Minibinder design against a bacterial lipoyl-binding domain-containing protein

The binder covers a surface of strands and loops on this bacterial lipoyl-binding domain-containing protein, where many glutamates lie alongside valine, leucine and proline. The binder has 89 residues and meets that surface with two helices. Nothing here is assayed; all structures and effects on binding are model predictions.

Target sequence: MAMESVPVVVPQMGVVEEFVLLEWLVNDGSTVSEGQPLASIETEKTELEVESPANGQLQVLRHPSPESIQIGEPLANIISGSQ

Starting binder: SIIIIIIEIIIEDLKRRKRRKMRPLQRRHKALKRAIREAKAAGGDGSSELVRELKEQLEETLQQMEEVWGFYMNPIVALRRILRRLRNQ

Backbone model:
Amino acid sequence: MAMESVPVVVPQMGVVEEFVLLEWLVNDGSTVSEGQPLASIETEKTELEVESPANGQLQVLRHPSPESIQIGEPLANIISGSQ
Amino acid sequence: SIIIIIIEIIIEDLKRRKRRKMRPLQRRHKALKRAIREAKAAGGDGSSELVRELKEQLEETLQQMEEVWGFYMNPIVALRRILRRLRNQ
Repeated sequence: MAMESVPVVVPQMGVVEEFVLLEWLVNDGSTVSEGQPLASIETEKTELEVESPANGQLQVLRHPSPESIQIGEPLANIISGSQ
Repeated sequence: SIIIIIIEIIIEDLKRRKRRKMRPLQRRHKALKRAIREAKAAGGDGSSELVRELKEQLEETLQQMEEVWGFYMNPIVALRRILRRLRNQ
């Protein structure tokens, strides 16, 4: 259909409210697959990988930084609409 | 392999040191953001000067956080990339 955009978010995880984006594991603009690790993040207790929610092209919205990010805020978009 | 174990130990030590230095800065940063929000909600001309002062302190804290971040995260990321290459052999 038209170009579609699926946001890459860290879903709600119990009482965790914030996280820090540590690094991108793939480059901005890369073609990615659903389930593919895209970024590593750090919460108060652990380090996790954020996986792509869809197939498509990665459009990075946030850079690694010591500033915390609220759960639910998009880190990137996955853009699809071509085969 | 013993090299992988050594690198893992170094990474964990760096993460621990980073956390120790970063935690008080993150608390201060969060407290300053809260204080700015509360000062803006209070309104008035006096609160504008308070907000400016708090924003200066917030910027100073962020600069300190970025210095700690670069010092520890640059080697952590480089070592993680080395680990990924070693584990794929």

Mutations always refer to the binder. Each variant is built on, and compared with, the working design, meaning the best so far.

1. S48N changes a helix 2 serine with no steady target contact. Predicted recognition of the target is intact. The asparagine makes no contact either, probably lying too far away to matter. The starting binder remains the working design.

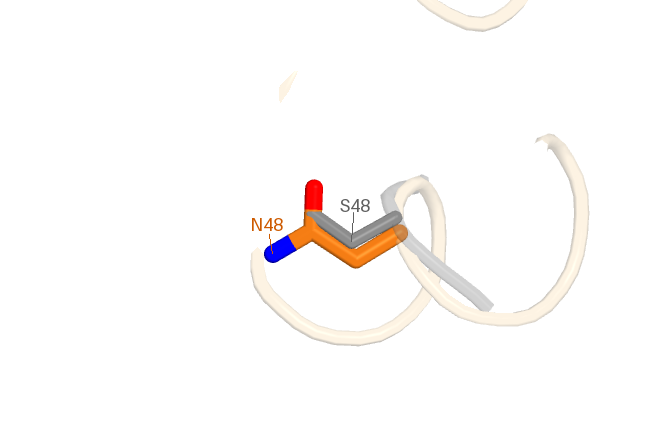
S48N, with no target residue near enough to draw; close-ups show old side chains in gray, new ones in orange and target residues in blue. In every panel, a dashed line is a polar contact in that particular model; the text follows the consensus of the predictions, so the two can differ.

2. R81E reverses the charge of a helix 2 arginine that has no steady contact. It leaves the binder's predicted hold looser and is dropped. The glutamate also finds no partner, but may be repelled by nearby target E23.

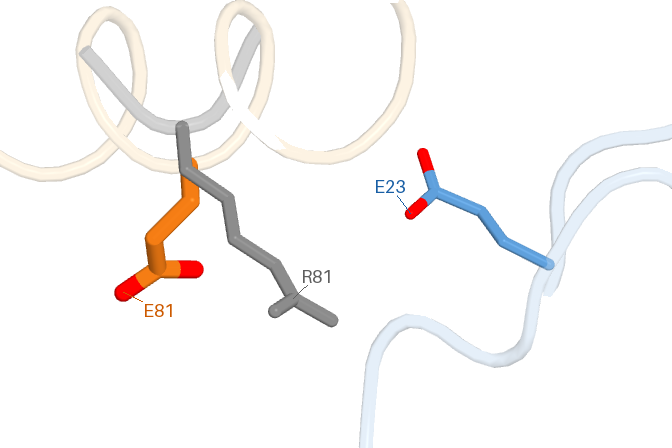
R81E beside target E23.

3. R84M replaces a helix 2 arginine that grazes target E23 and L25. Once it is introduced, the modelled interaction persists essentially unaltered. The methionine has no steady contact, suggesting those light touches contribute little at this stage. R84 stays.

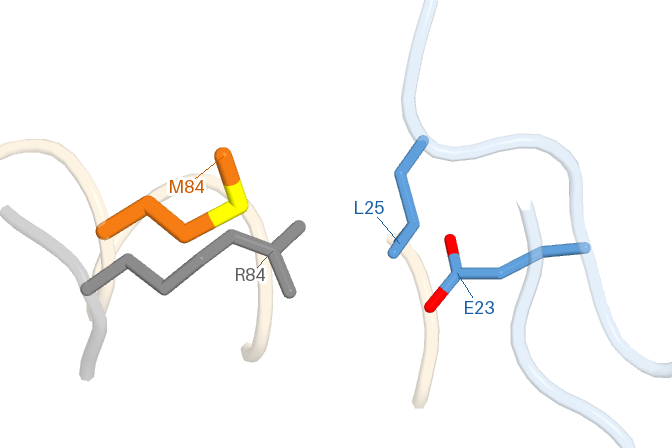
R84M with target E23 and L25.

4. H29N, L62N, M65L and R80N come together. Binder H29 in helix 1 brushes target E67; in helix 2, L62 rests against target E67, M65 against target P66, and R80 forms a salt bridge with target E47. Predicted binding moves sharply downward. No reliable pose emerges; disturbed loop packing is a possible cause, but no single mutation can be blamed. The set is discarded.

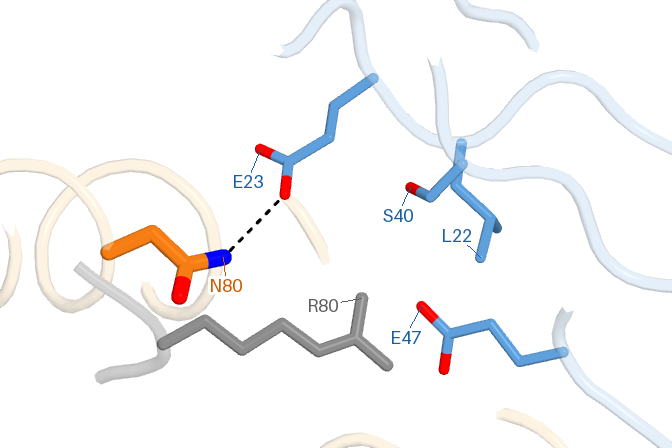
R80N with target L22, E23, S40 and E47.

5. E66P alters a helix 2 glutamate lying against target P66. It makes the predicted interaction much weaker, with no dependable pose, and is rejected. Proline lacks the backbone NH needed for helical hydrogen bonding, so it likely distorts the helix where it meets the target loop.

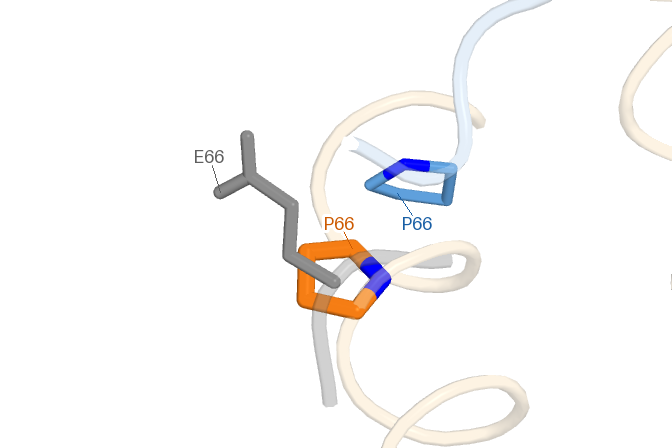
Binder E66P beside target P66.

6. R80Q neutralizes the arginine paired with target E47. Computationally, this variant binds comparably to the working design, which is retained. The glutamine only skims target E23, so the salt bridge appears dispensable here.

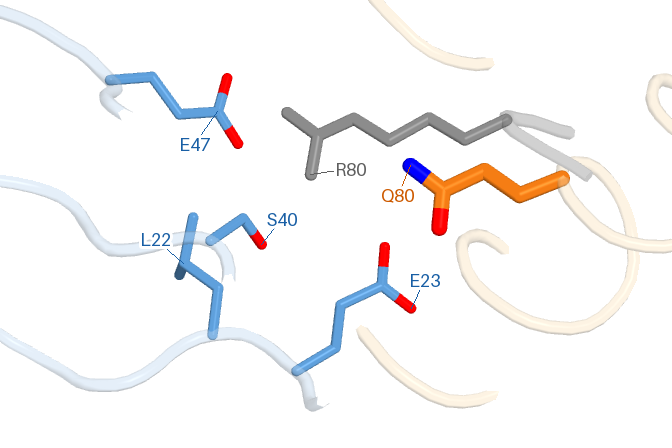
R80Q with target L22, E23, S40 and E47.

7. K18Y replaces a helix 1 lysine that forms a salt bridge with target E42. Predicted recognition is far better, and this becomes the working design. The tyrosine only brushes E42, while binder R84 gains a salt bridge with target E23. A small shift in seating may be responsible, since the tyrosine's own contact hardly explains the gain.

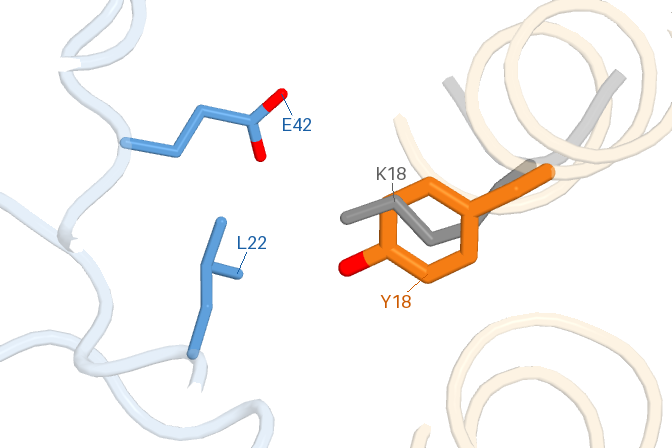
K18Y with target L22 and E42.

8. M22Q, K30L, M65F and R80G are combined. In helix 1, M22 grazes target P66 and K30 pairs with target E18; in helix 2, M65 lies against target P66 and R80 pairs with target E47. The set leaves the predicted hold much looser and is abandoned. The model cannot place the binder confidently. Lost charge pairs, crowding by phenylalanine and helix loosening by glycine are all plausible contributors.

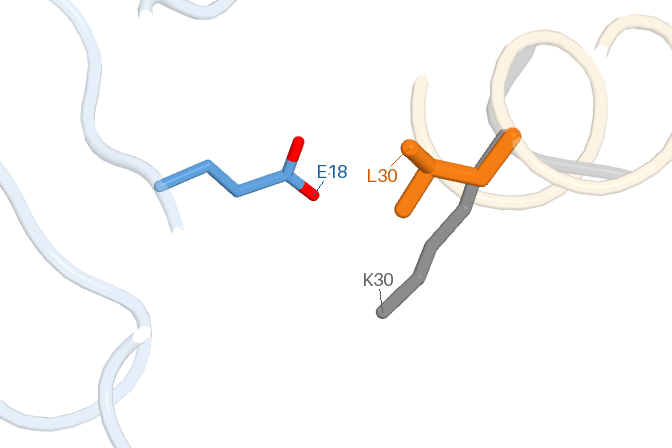
K30L near target E18, with the variant laid onto the earlier design's pose.

9. M22L, E66N, R81Y and R84M are next. Binder M22 touches target P66 lightly and E66 sits against it, while R81 and R84 both form salt bridges with target E23 in the working design. Once these mutations are introduced, the predicted interaction weakens greatly. Binder L22 nestles against target P66, N66 only grazes it, and Y81 and M84 lack steady contacts. Elsewhere, binder R19 leans on target E42, Q26 hydrogen-bonds to the backbone of target P66, and R80 pairs with target E23. These gains may not offset the lost bridges and thinner packing at binder position 66. The variant is dropped.

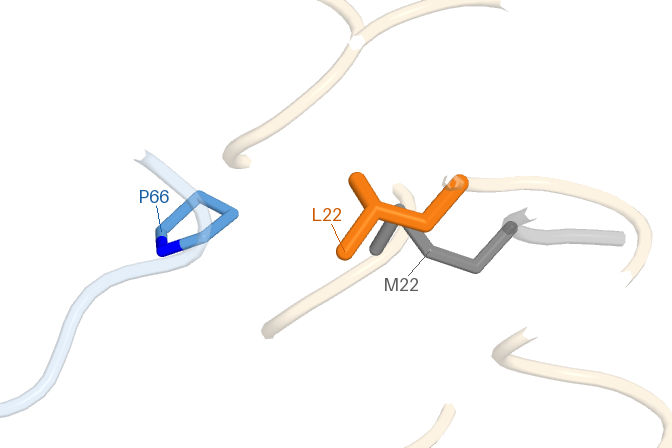
M22L with target P66.

10. W69N replaces the helix 2 tryptophan that lies across target V20, L22, P64, S65 and P66. Predicted binding heads steeply downward, and no trustworthy pose remains. A small polar amide probably cannot cover this largely nonpolar patch as the broad indole ring does. W69 stays.

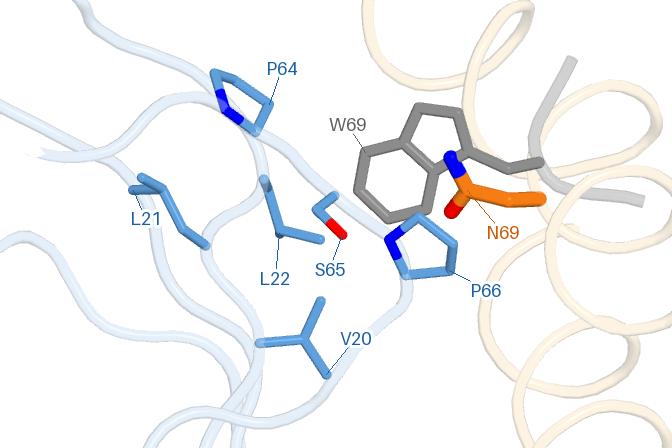
W69N with target V20, L21, L22, P64, S65 and P66.

11. R23L, Q26Y, L62M and M73I span both helices. Binder R23 and Q26 lightly touch target E44 and V20 respectively; L62 rests on target E67 and M73 on target L22. Together they make the predicted interaction much weaker and are not kept. Binder L23 has no steady contact, Y26 skims target S68, and M62 skims target P66. Binder I73 still meets target L22, and R80 lies against target E47. Lost positive charge and lost packing on E67 could both matter.

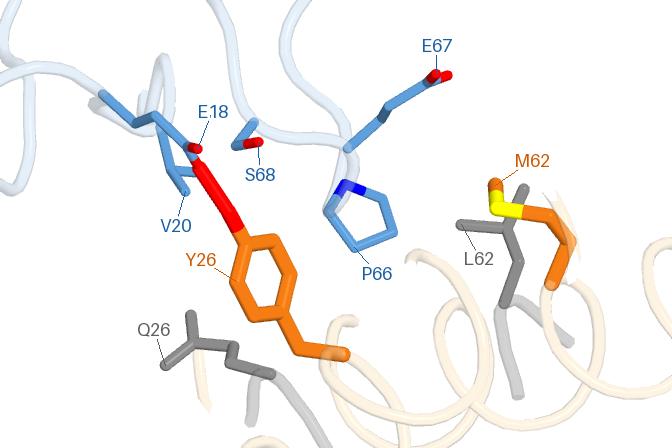
Q26Y and L62M with target E18, V20, P66, E67 and S68.

12. R23E reverses the charge of the helix 1 arginine that brushes target E44. Computationally, it binds unfavorably compared with the working design, so R23 stays. The glutamate has no steady contact. As with R23L, a positive charge near the target's acidic residues is lost, and here repulsion may add to the cost.

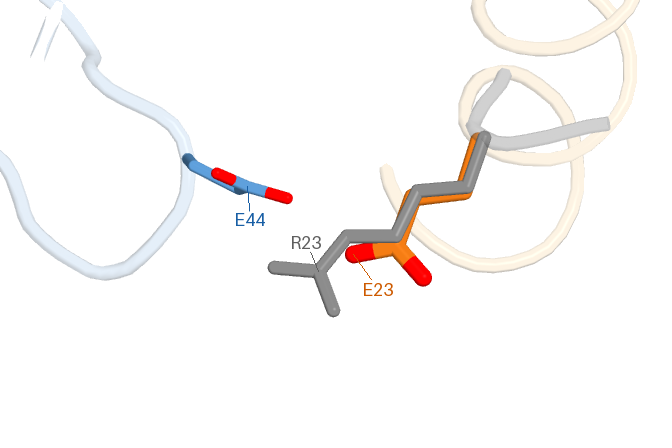
R23E beside target E44.

13. K55E reverses a helix 2 charge that has no steady target contact. Predicted recognition is intact, and the working design stands. The glutamate makes no contact, although binder M22 settles against target P66. Distance from the target probably makes this reversal tolerable.

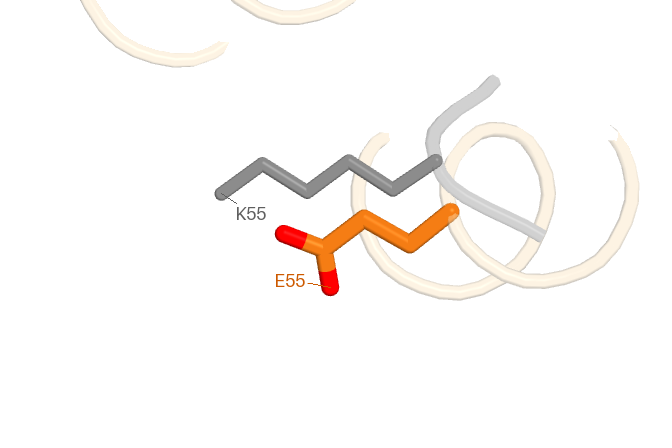
K55E, with no target residue close enough to draw.

14. W69T changes the tryptophan spanning target V20, L22 and P64 through P66. It leaves the predicted hold far looser, without a credible pose, and is rejected. Threonine, like asparagine, is probably too small and polar to cover the patch.

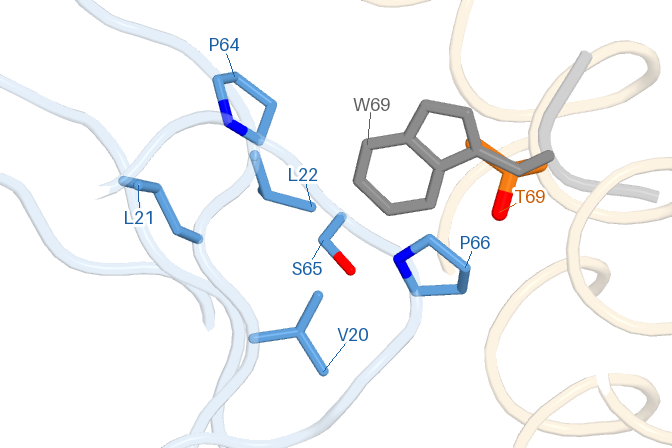
W69T with target V20, L21, L22, P64, S65 and P66.

15. L62R, E66W, W69I and V77D all lie in helix 2. The original residues rest against target E67, P66, the patch around V20 and L22, and E23, respectively. Once they are replaced, the modelled interaction weakens severely, and the pose is uncertain. Losing W69 could suffice, though an aspartate near target E23 may also hurt. None is carried forward.

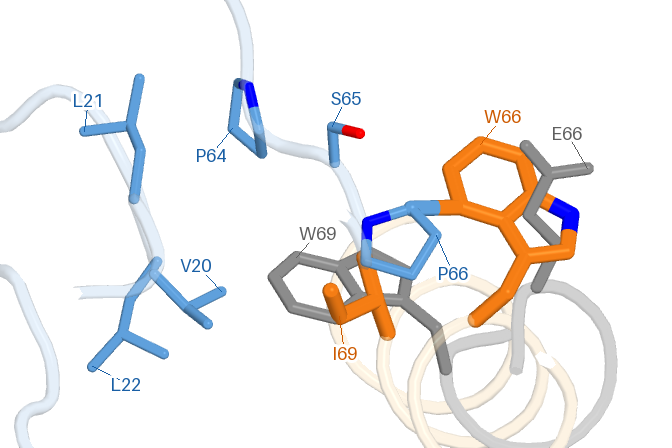
W69I and E66W with target V20, L21, L22, P64, S65 and P66.

16. K15M, K33R, K55E and E66L are combined. In helix 1, K15 pairs with target E47 and K33 grazes target S68; in helix 2, K55 has no steady contact and E66 lies against target P66. Predicted binding moves upward, and this becomes the working design. Binder M15 brushes target E42 and E47, E55 stays out of contact, and L66 keeps the packing on target P66. Binder R33 hydrogen-bonds to target S68 and forms a salt bridge with target E18, while K30 loses its own. Binder M22 settles on target P66, and R23 pairs with target E42. Arginine's reach and leucine's nonpolar fit against proline may both help, but neither is isolated; K55E alone makes little difference.

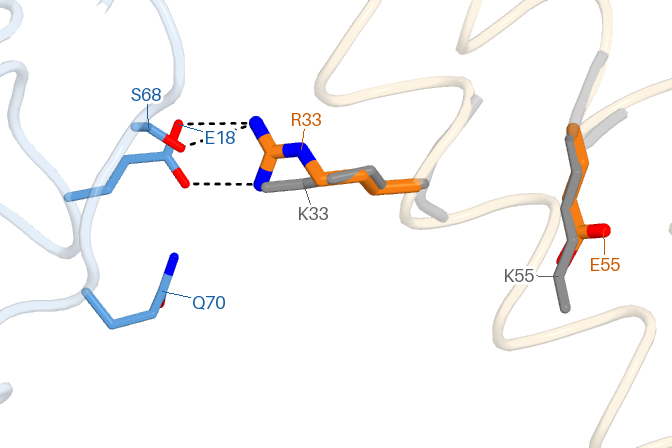
K33R and K55E, with target E18, S68 and Q70.

17. R28I, L66V, W69H and V77R follow. Binder R28 in helix 1 has no steady contact, L66 rests on target P66, W69 covers the patch around target V20 and L22, and V77 meets target E23. The set makes the predicted interaction much weaker and is discarded. No convincing pose forms. Histidine's smaller, more polar ring is the leading suspect, though the other mutations may contribute.

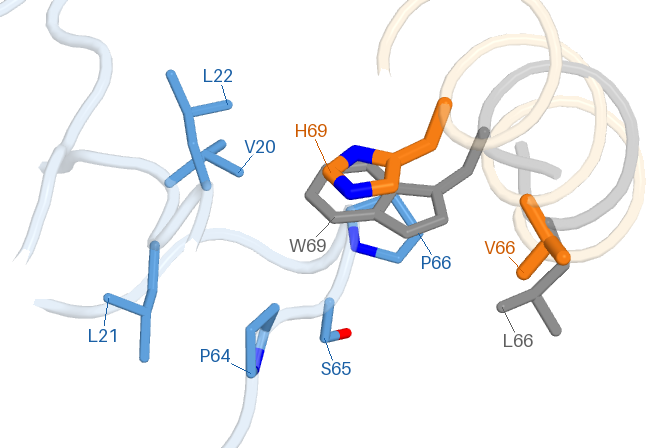
W69H and L66V with target V20, L21, L22, P64, S65 and P66.

The best design overall is variant 16, carrying K15M, K18Y, K33R, K55E and E66L. Its modelled interface is confident, and its predicted binding is far better than the starting binder's.

Final binder: SIIIIIIEIIIEDLMRRYRRKMRPLQRRHKALRRAIREAKAAGGDGSSELVRELEEQLEETLQQMLEVWGFYMNPIVALRRILRRLRNQ

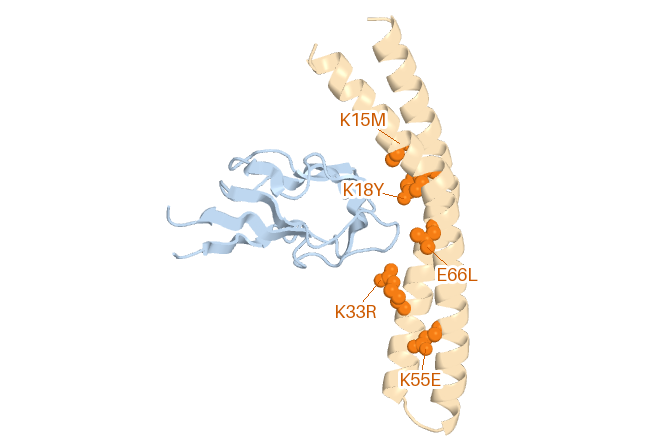
The final complex, with the target pale blue, the binder pale orange and side chains that differ from the start as orange spheres.

The predictions favor a nonpolar center edged with positive charge. Binder W69 covers target V20, L22 and P64 through P66, and every variant replacing it fares far worse. Around it, binder M22, M65 and L66 enclose target P66, while L62, M73 and V77 rest on target E67, L22 and E23. These neighbors are mostly tested in combination, so their individual needs are less certain.

At the edge, binder R19 pairs with target E42 and E47, R23 with E42, R33 with E18, and R81 and R84 with E23. Not every salt bridge is needed: R80Q is tolerated, and tyrosine at binder position 18 gives the largest predicted gain despite displacing one. The predictions argue against glutamate at binder positions 23 and 81, proline at 66, and smaller side chains at 69.